The starting design is a 92-residue helical minibinder aimed at an HTH iclR-type domain-containing protein from Alphaproteobacteria. All structures and binding effects described here are computed, not measured.

Target: MTDLLKTDPEHQKNNNHIPDWQNHVLAILASLAASRQTITYADLADLAALPSPHRIHKLADYLEQLIAEDITASRPVRAAVVISKRDHGLPADGFFDCCSGHGLIPDAGESRQALHARLLTAIYQLSSSD

Starting design: SEEAEIEQLLRELADKGGRAYRTLRIVLRYILSLIRRQKRRPERRRAHAAEAADIMELLKILYKKYGADPEFARYVERAIRTLERFMEKLAQ

The predicted pose of the binder on its target:
Amino acid sequence: MTDLLKTDPEHQKNNNHIPDWQNHVLAILASLAASRQTITYADLADLAALPSPHRIHKLADYLEQLIAEDITASRPVRAAVVISKRDHGLPADGFFDCCSGHGLIPDAGESRQALHARLLTAIYQLSSSD
Amino acid sequence: SEEAEIEQLLRELADKGGRAYRTLRIVLRYILSLIRRQKRRPERRRAHAAEAADIMELLKILYKKYGADPEFARYVERAIRTLERFMEKLAQ
Repeated sequence: MTDLLKTDPEHQKNNNHIPDWQNHVLAILASLAASRQTITYADLADLAALPSPHRIHKLADYLEQLIAEDITASRPVRAAVVISKRDHGLPADGFFDCCSGHGLIPDAGESRQALHARLLTAIYQLSSSD
Repeated sequence: SEEAEIEQLLRELADKGGRAYRTLRIVLRYILSLIRRQKRRPERRRAHAAEAADIMELLKILYKKYGADPEFARYVERAIRTLERFMEKLAQ
């Protein structure tokens, strides 16, 4: 009589582990805020060891998740430190569109550049240890 | 001092181009910020030690990714040695 216990491969793939690159992104965003720095999307993907393929798309999706979490919780927006070289040191349009979708829009007369500066100030002040 | 060593590394790397050196400078500036914050708020030693461990992982990522270039590898190794000494002081 044989024991016929089948291991379902899909059960073995179901884990609640946060991918390592997402943990790296979180740590890098915190470090940038603490050191008052910014980073480009490409450099962030690189430093976080974000796996191919579709690296920038994966990163953008995760950053939008963080934007939603921070705005919903009334926290400063961690993703504000991520900028686009193409957009002259501002975040990509998707950042502002995502913020707008969650109710964070420029004040009356405030440019996107001014909004971004205000968001950076907020995250830099929150992260200050002294 | 560890602070002076990181400042020296940043001076040596200031004009080196490319993503490898750009990302290394970002990490070095974080190390410098951490050392300075530890001096100002030594009571936050435990939190700063956790940050230092995060930085060490970033240096290892850079070493793995770009360390085939021996010049770059030597810069990362210098940063690692400085950070290790800082972390040893935090453990005291």

The binder lays its helices 2 and 3 against the target. Binder R19, R22 and K65 form salt bridges with the target's acidic D43 and D46, while binder V27, L58 and L62 gather around target L47. Along helix 2, binder I26, R29, Y30 and S33 meet the target between S31 and I39. Binder loop residues R41 and R44 reach the target's C-terminal tail. Each design below alters the current lead, the best binder so far, and is compared with it.

Problem: What does I26L, in helix 2, do to the starting design?

Solution: Predicted binding is reduced. Leucine keeps the backbone hydrogen bond to target Q37 and the contact with I39, and also reaches L32. The contacts do not explain the loss, though isoleucine's branching near the backbone may fit better.

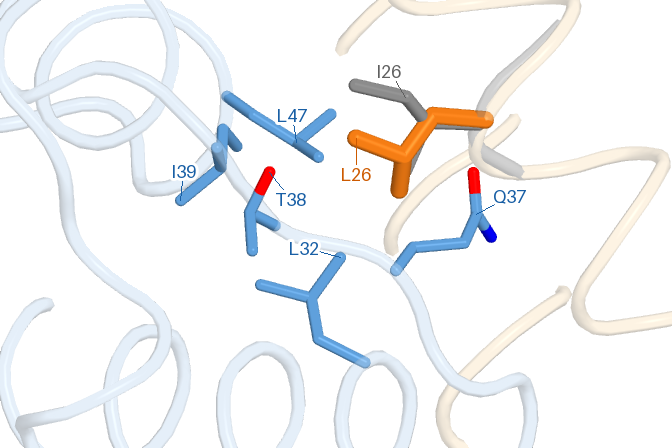
I26L near target L32, Q37 and I39, with the old binder overlaid on the new pose and the old side chain gray, the new orange and target residues blue. In every panel, a dashed line is a polar contact in that particular model; a bond that most other predictions lack is treated as absent in the text.

Problem: How does a design with R19M in helix 2 and K65F in helix 3 fare?

Solution: Predicted binding is greatly reduced. R19 forms a salt bridge with target D43, and K65 one with D46. Neither replacement is charged, and no reliable pose emerges. Leaving both aspartates with fewer positive partners is a plausible cause.

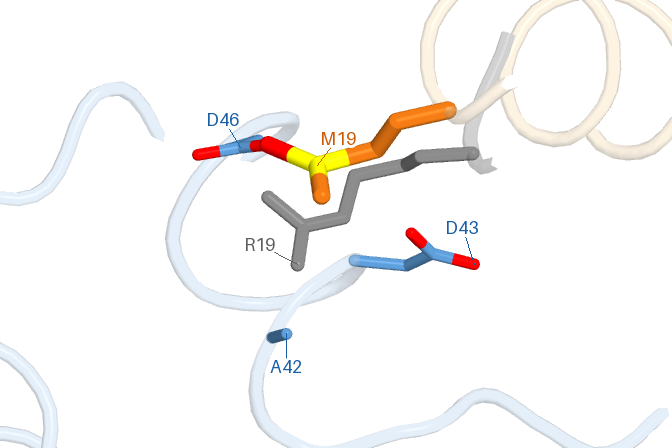
R19M beside target A42, D43 and D46.

Problem: What follows from R19A together with E51Y in helix 3?

Solution: This pair reduces predicted binding. Alanine only grazes target D43 and D46, and the salt bridge is gone. E51 brushes target A34, whereas tyrosine finds no lasting partner. Binder R44 also loses its hydrogen bond to target S129. Removing the arginine probably matters, although it is not tested alone.

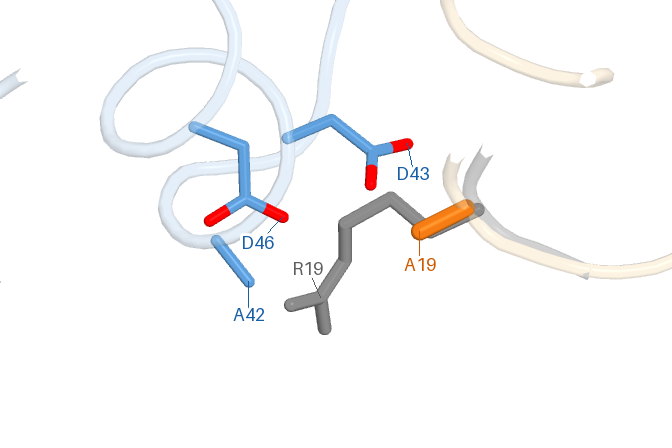
R19A with target A42, D43 and D46.

Problem: Suppose R22L in helix 2 accompanies I61R in helix 3. What happens?

Solution: Predicted binding is sharply reduced, and the binder cannot be placed with confidence. Leucine cannot reproduce R22's salt bridge to target D43, and arginine brings a charge where I61 rests against target H24 and A49. Either change could be responsible.

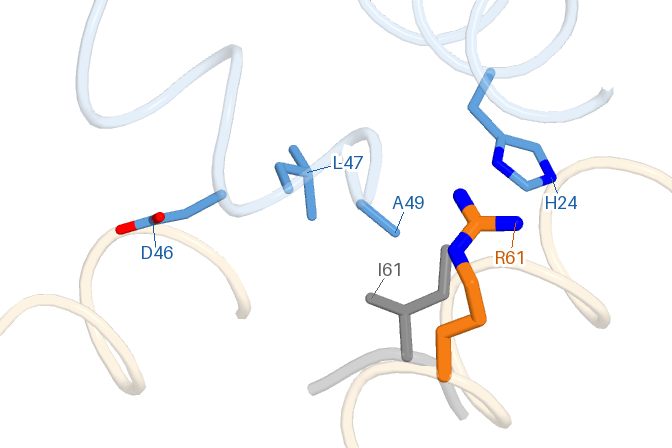
I61R among target H24, D46, L47 and A49.

Problem: What is the effect of R22Q with the loop change R44L?

Solution: The design has much reduced predicted binding. Glutamine offers target D43 a neutral hydrogen bond in place of a salt bridge. Leucine cannot make R44's hydrogen bond to the backbone of target S129, and binder R41 slips off target D130. Both ends of the interface thus lose arginine interactions.

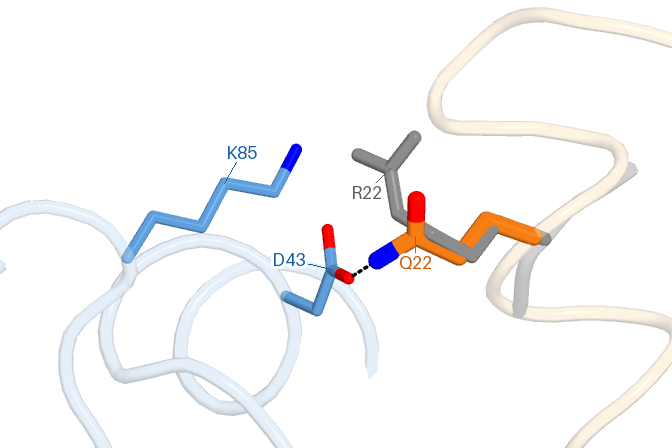
R22Q near target D43 and K85.

Problem: How does L58F, in helix 3, compare?

Solution: Predicted binding is improved. Phenylalanine retains leucine's contacts with target I28 and L47 and extends to A27. Binder I61 gains target L47, although binder R19 and D54 stop packing against target D46 and A27, respectively. The larger ring probably fills this nonpolar patch more completely. L58F is carried into the current lead.

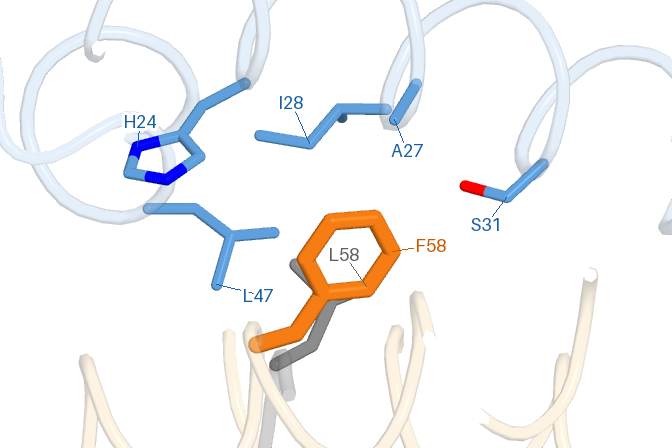
L58F facing target H24, A27, I28, S31 and L47.

Problem: What happens with S33Y in helix 2 and F58N?

Solution: Together they greatly reduce predicted binding. Tyrosine keeps serine's contact with target S35 and adds A34, while binder Y30 loses S35. Asparagine touches only target L47, giving up the ring's hold on A27 and I28. A small polar group on a nonpolar patch is the likelier cause.

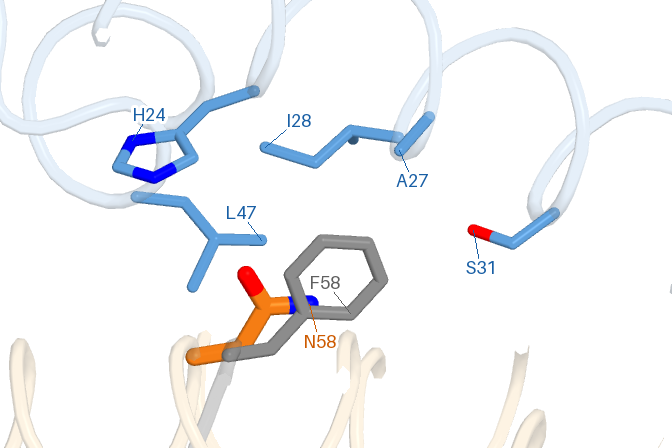
F58N opposite target A27, I28 and L47.

Problem: What does the charge reversal K60E, in helix 3, do?

Solution: It reduces predicted binding. Lysine just skims target L4, and glutamate has no consistent contact, so direct contacts explain little. Added negative charge may be unwelcome near an acidic target surface.

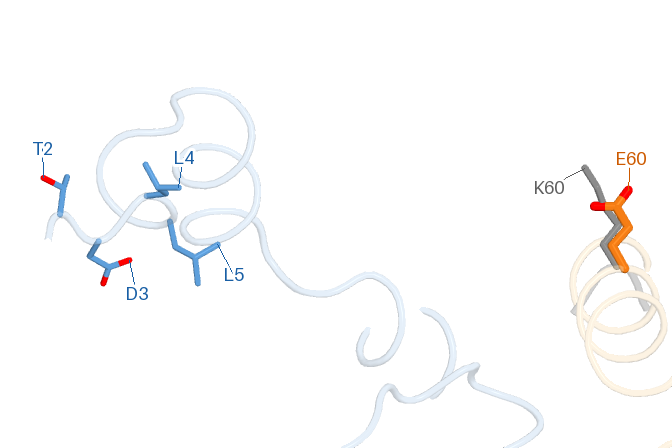
K60E near target T2, D3, L4 and L5.

Problem: How do R22M and the helix 3 change A53I perform together?

Solution: Predicted binding is heavily reduced. Methionine removes a possible repulsion from target K85, but it surrenders the salt bridge and hardly reaches D43. Position 53 has no steady partner before or after. Every replacement of R22 so far has come with a large loss, suggesting that its charge matters, though each has had a companion change.

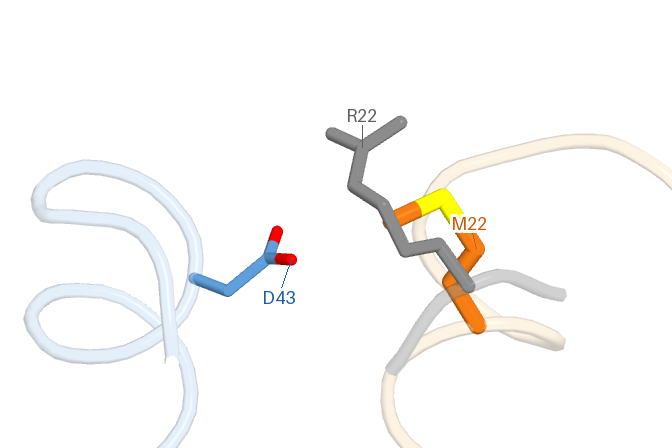
R22M beside target D43.

Problem: What results from T23L and Q38H, both in helix 2?

Solution: The result is improved predicted binding. In the current lead, threonine scarcely meets target D43, whereas leucine lies against it. Binder R19 regains its packing against target D46, and binder R22 is no longer close to the like-charged target K85. Position 38 stays clear of the target. Better filling at 23 is a reasonable inference, but the changes are not separated, and both are carried forward.

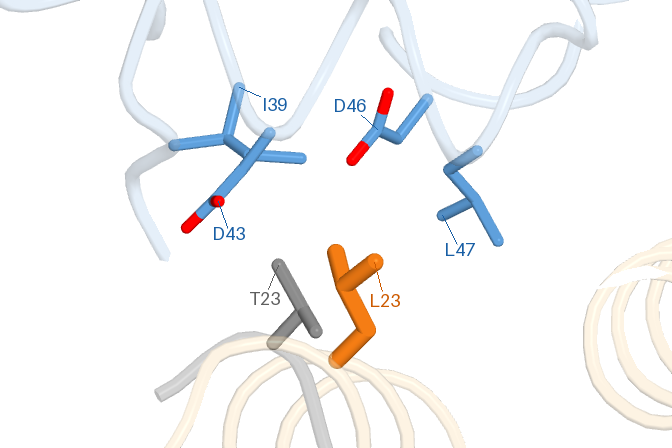
T23L among target I39, D43, D46 and L47.

Problem: What is expected from S33E combined with K60F?

Solution: Predicted binding is greatly reduced. Glutamate still touches target S35 but loses serine's hydrogen bond to the A34 backbone. Unlike a hydroxyl, a carboxylate cannot donate such a bond. Neither residue at 60 holds a target contact, though removing lysine again lowers the binder's positive charge and may contribute.

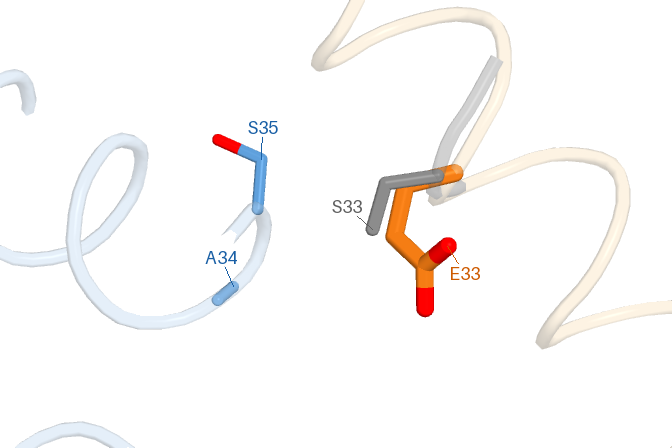
S33E next to target A34 and S35.

Problem: How does the pair L23M and I61M fare?

Solution: Predicted binding ends up far reduced. M23 adds target D46 and L47 to leucine's D43 contact, but M61 keeps only H24, losing L47 and A49. Binder E57 gains a hydrogen bond to target H24, while binder Y66 loses one to target D46, and binder Y30 and R44 lose some packing. The flexible methionines may unsettle the surrounding fit.

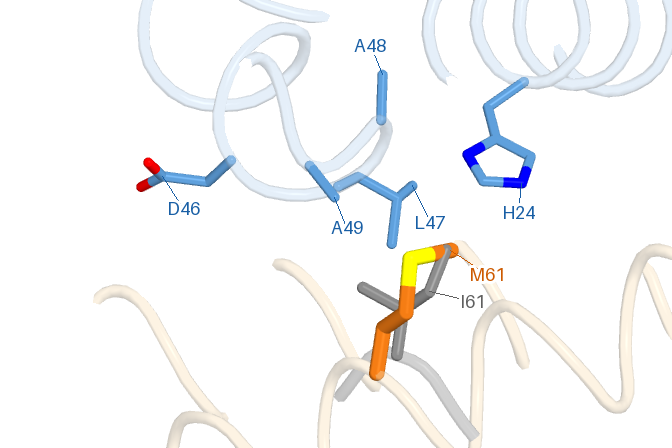
I61M with target H24, L47 and A49.

Problem: What do R44M and E51D do?

Solution: They reduce predicted binding. In the current lead, R44 hydrogen-bonds to the backbone of target S129 and D130, whereas methionine merely brushes D130. The shorter aspartate loses E51's faint contact with target A34. Some helix 2 contacts shift too, but the weakened grip on the tail seems the simplest explanation.

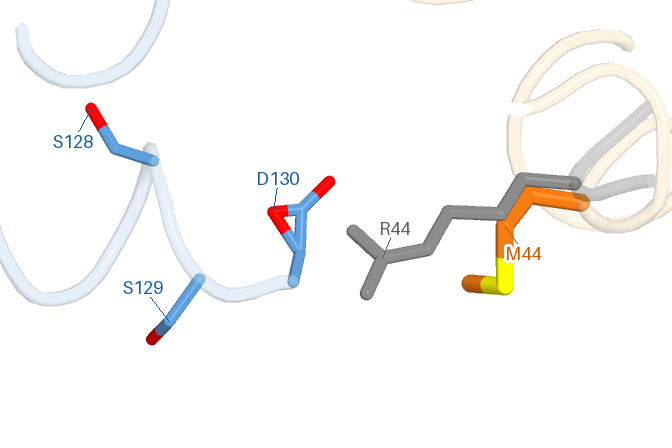
R44M by target S128, S129 and D130.

Problem: What is the effect of A47R, in helix 3?

Solution: Predicted binding is essentially unchanged. Neither alanine nor arginine engages the target steadily, so extra positive charge is evidently not enough in itself. The current lead stays.

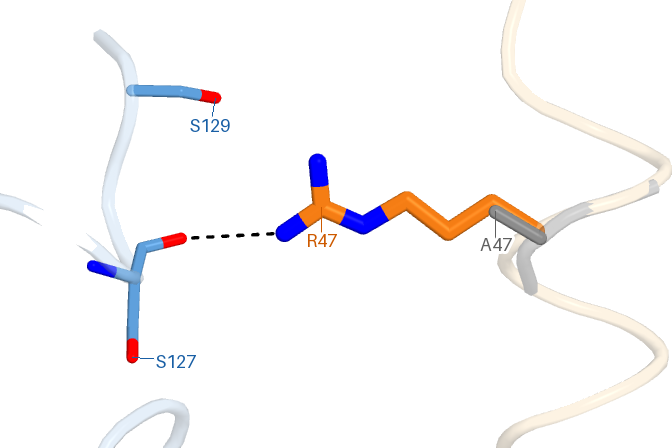
A47R near target S127 and S129.

Problem: How does a design with V27W in helix 2 and D54L in helix 3 compare?

Solution: It leaves predicted binding about unchanged. Tryptophan keeps valine's contact with target L47 and adds S31, while leucine meets A27 as aspartate does. Binder L23, I26 and Y30 gain contacts, but binder S33 loses its hydrogen bond and binder I61 leaves target H24 and A49. Gains and losses may cancel, and neither change is kept.

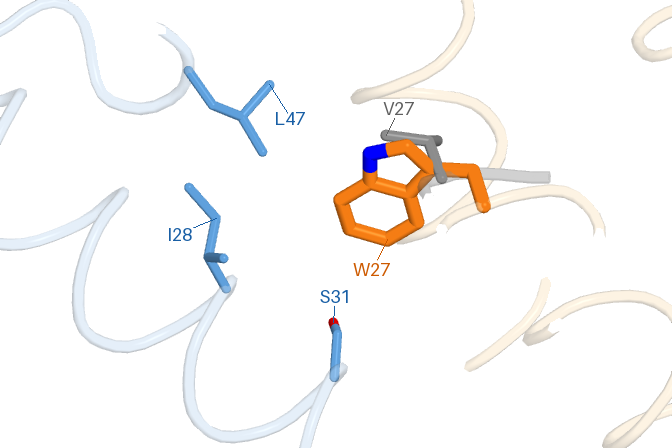
V27W beside target I28, S31 and L47.

Problem: What comes of Y30M in helix 2 with E57M in helix 3?

Solution: Predicted binding is improved. M30 keeps tyrosine's contact with target S31 and exchanges S35 for the nonpolar L32. M57 settles against target H24, which glutamate only grazes, and binder R37 gains target A34. Better nonpolar packing at either position could account for the gain. Both changes join the current lead.

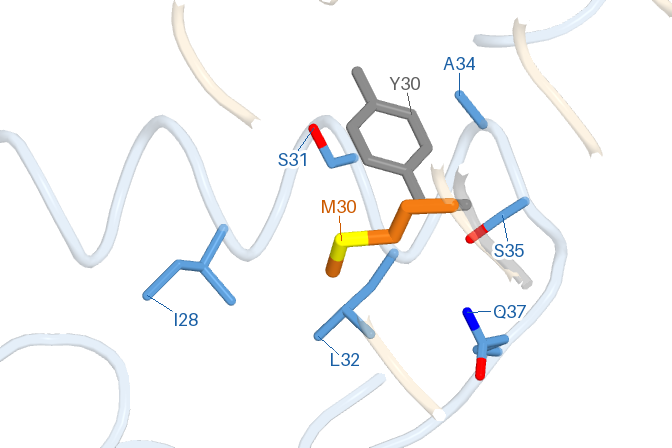
Y30M near target S31, L32, A34 and S35.

Problem: What does R29Y, in helix 2, do?

Solution: Predicted binding is nearly unchanged. Arginine rests against target Q37, while tyrosine only skims S35 and Q37. This arginine has no salt bridge to lose, which may explain the tolerance. The change is not kept.

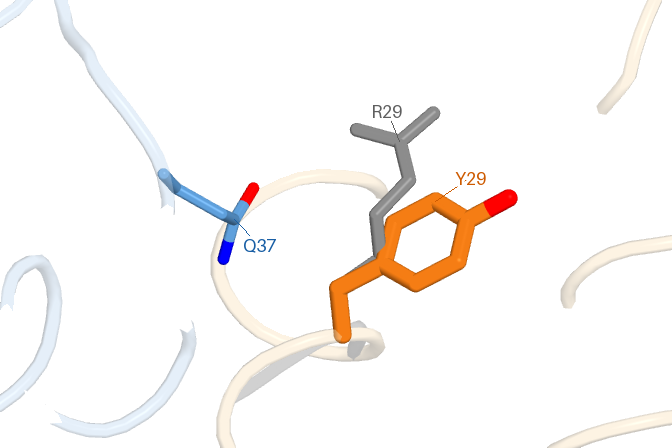
R29Y beside target Q37.

Problem: What happens with L23I and V27L?

Solution: These changes leave predicted binding roughly unchanged. Isoleucine keeps the contact with target D43 and adds L47, and L27 meets target L47 as valine does. Binder I61 and L62 lose target A49 and L47, respectively. Packing appears to be redistributed, and the current lead stands.

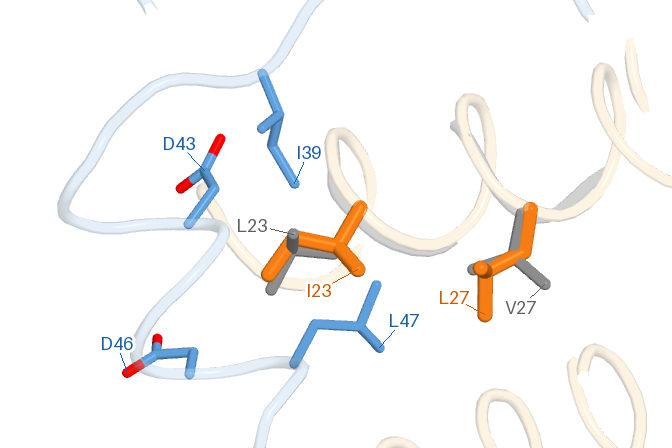
L23I and V27L with target I39, D43, D46 and L47.

The best design overall carries T23L, Y30M, Q38H, E57M and L58F. Its predicted binding is greatly improved over the start, and its interface is modelled with confidence.

Final design: SEEAEIEQLLRELADKGGRAYRLLRIVLRMILSLIRRHKRRPERRRAHAAEAADIMMFLKILYKKYGADPEFARYVERAIRTLERFMEKLAQ

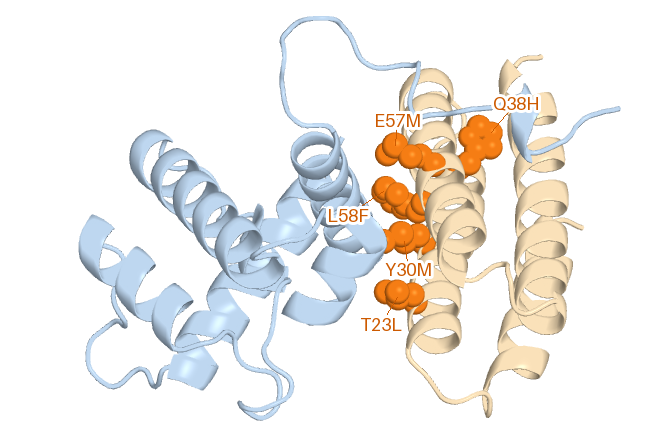
The final complex, with the target pale blue, the binder pale orange and side chains that differ from the start as orange spheres.

For this target, the predictions favor a nonpolar center flanked by well-placed positive charges. The clearest gain from a single change is an aromatic ring at binder position 58, over target A27 and I28. Around it, they favor isoleucine at binder positions 26 and 61, leucine or isoleucine at 23, and nonpolar residues at 27 and 62 near target L47. Methionines at 30 and 57, facing target L32 and H24, are favored as a pair.

The predictions also favor keeping binder R19, R22 and K65 against target D43 and D46, R44 on the target's tail, and the small hydrogen-bond donor S33 beside target A34, although this evidence comes from combined changes. Binder positions 29 and 47 appear more tolerant. The computed results argue against neutralizing the salt bridges, placing a small polar residue at 58 or glutamate at 60, and assuming that an extra contact means a better fit.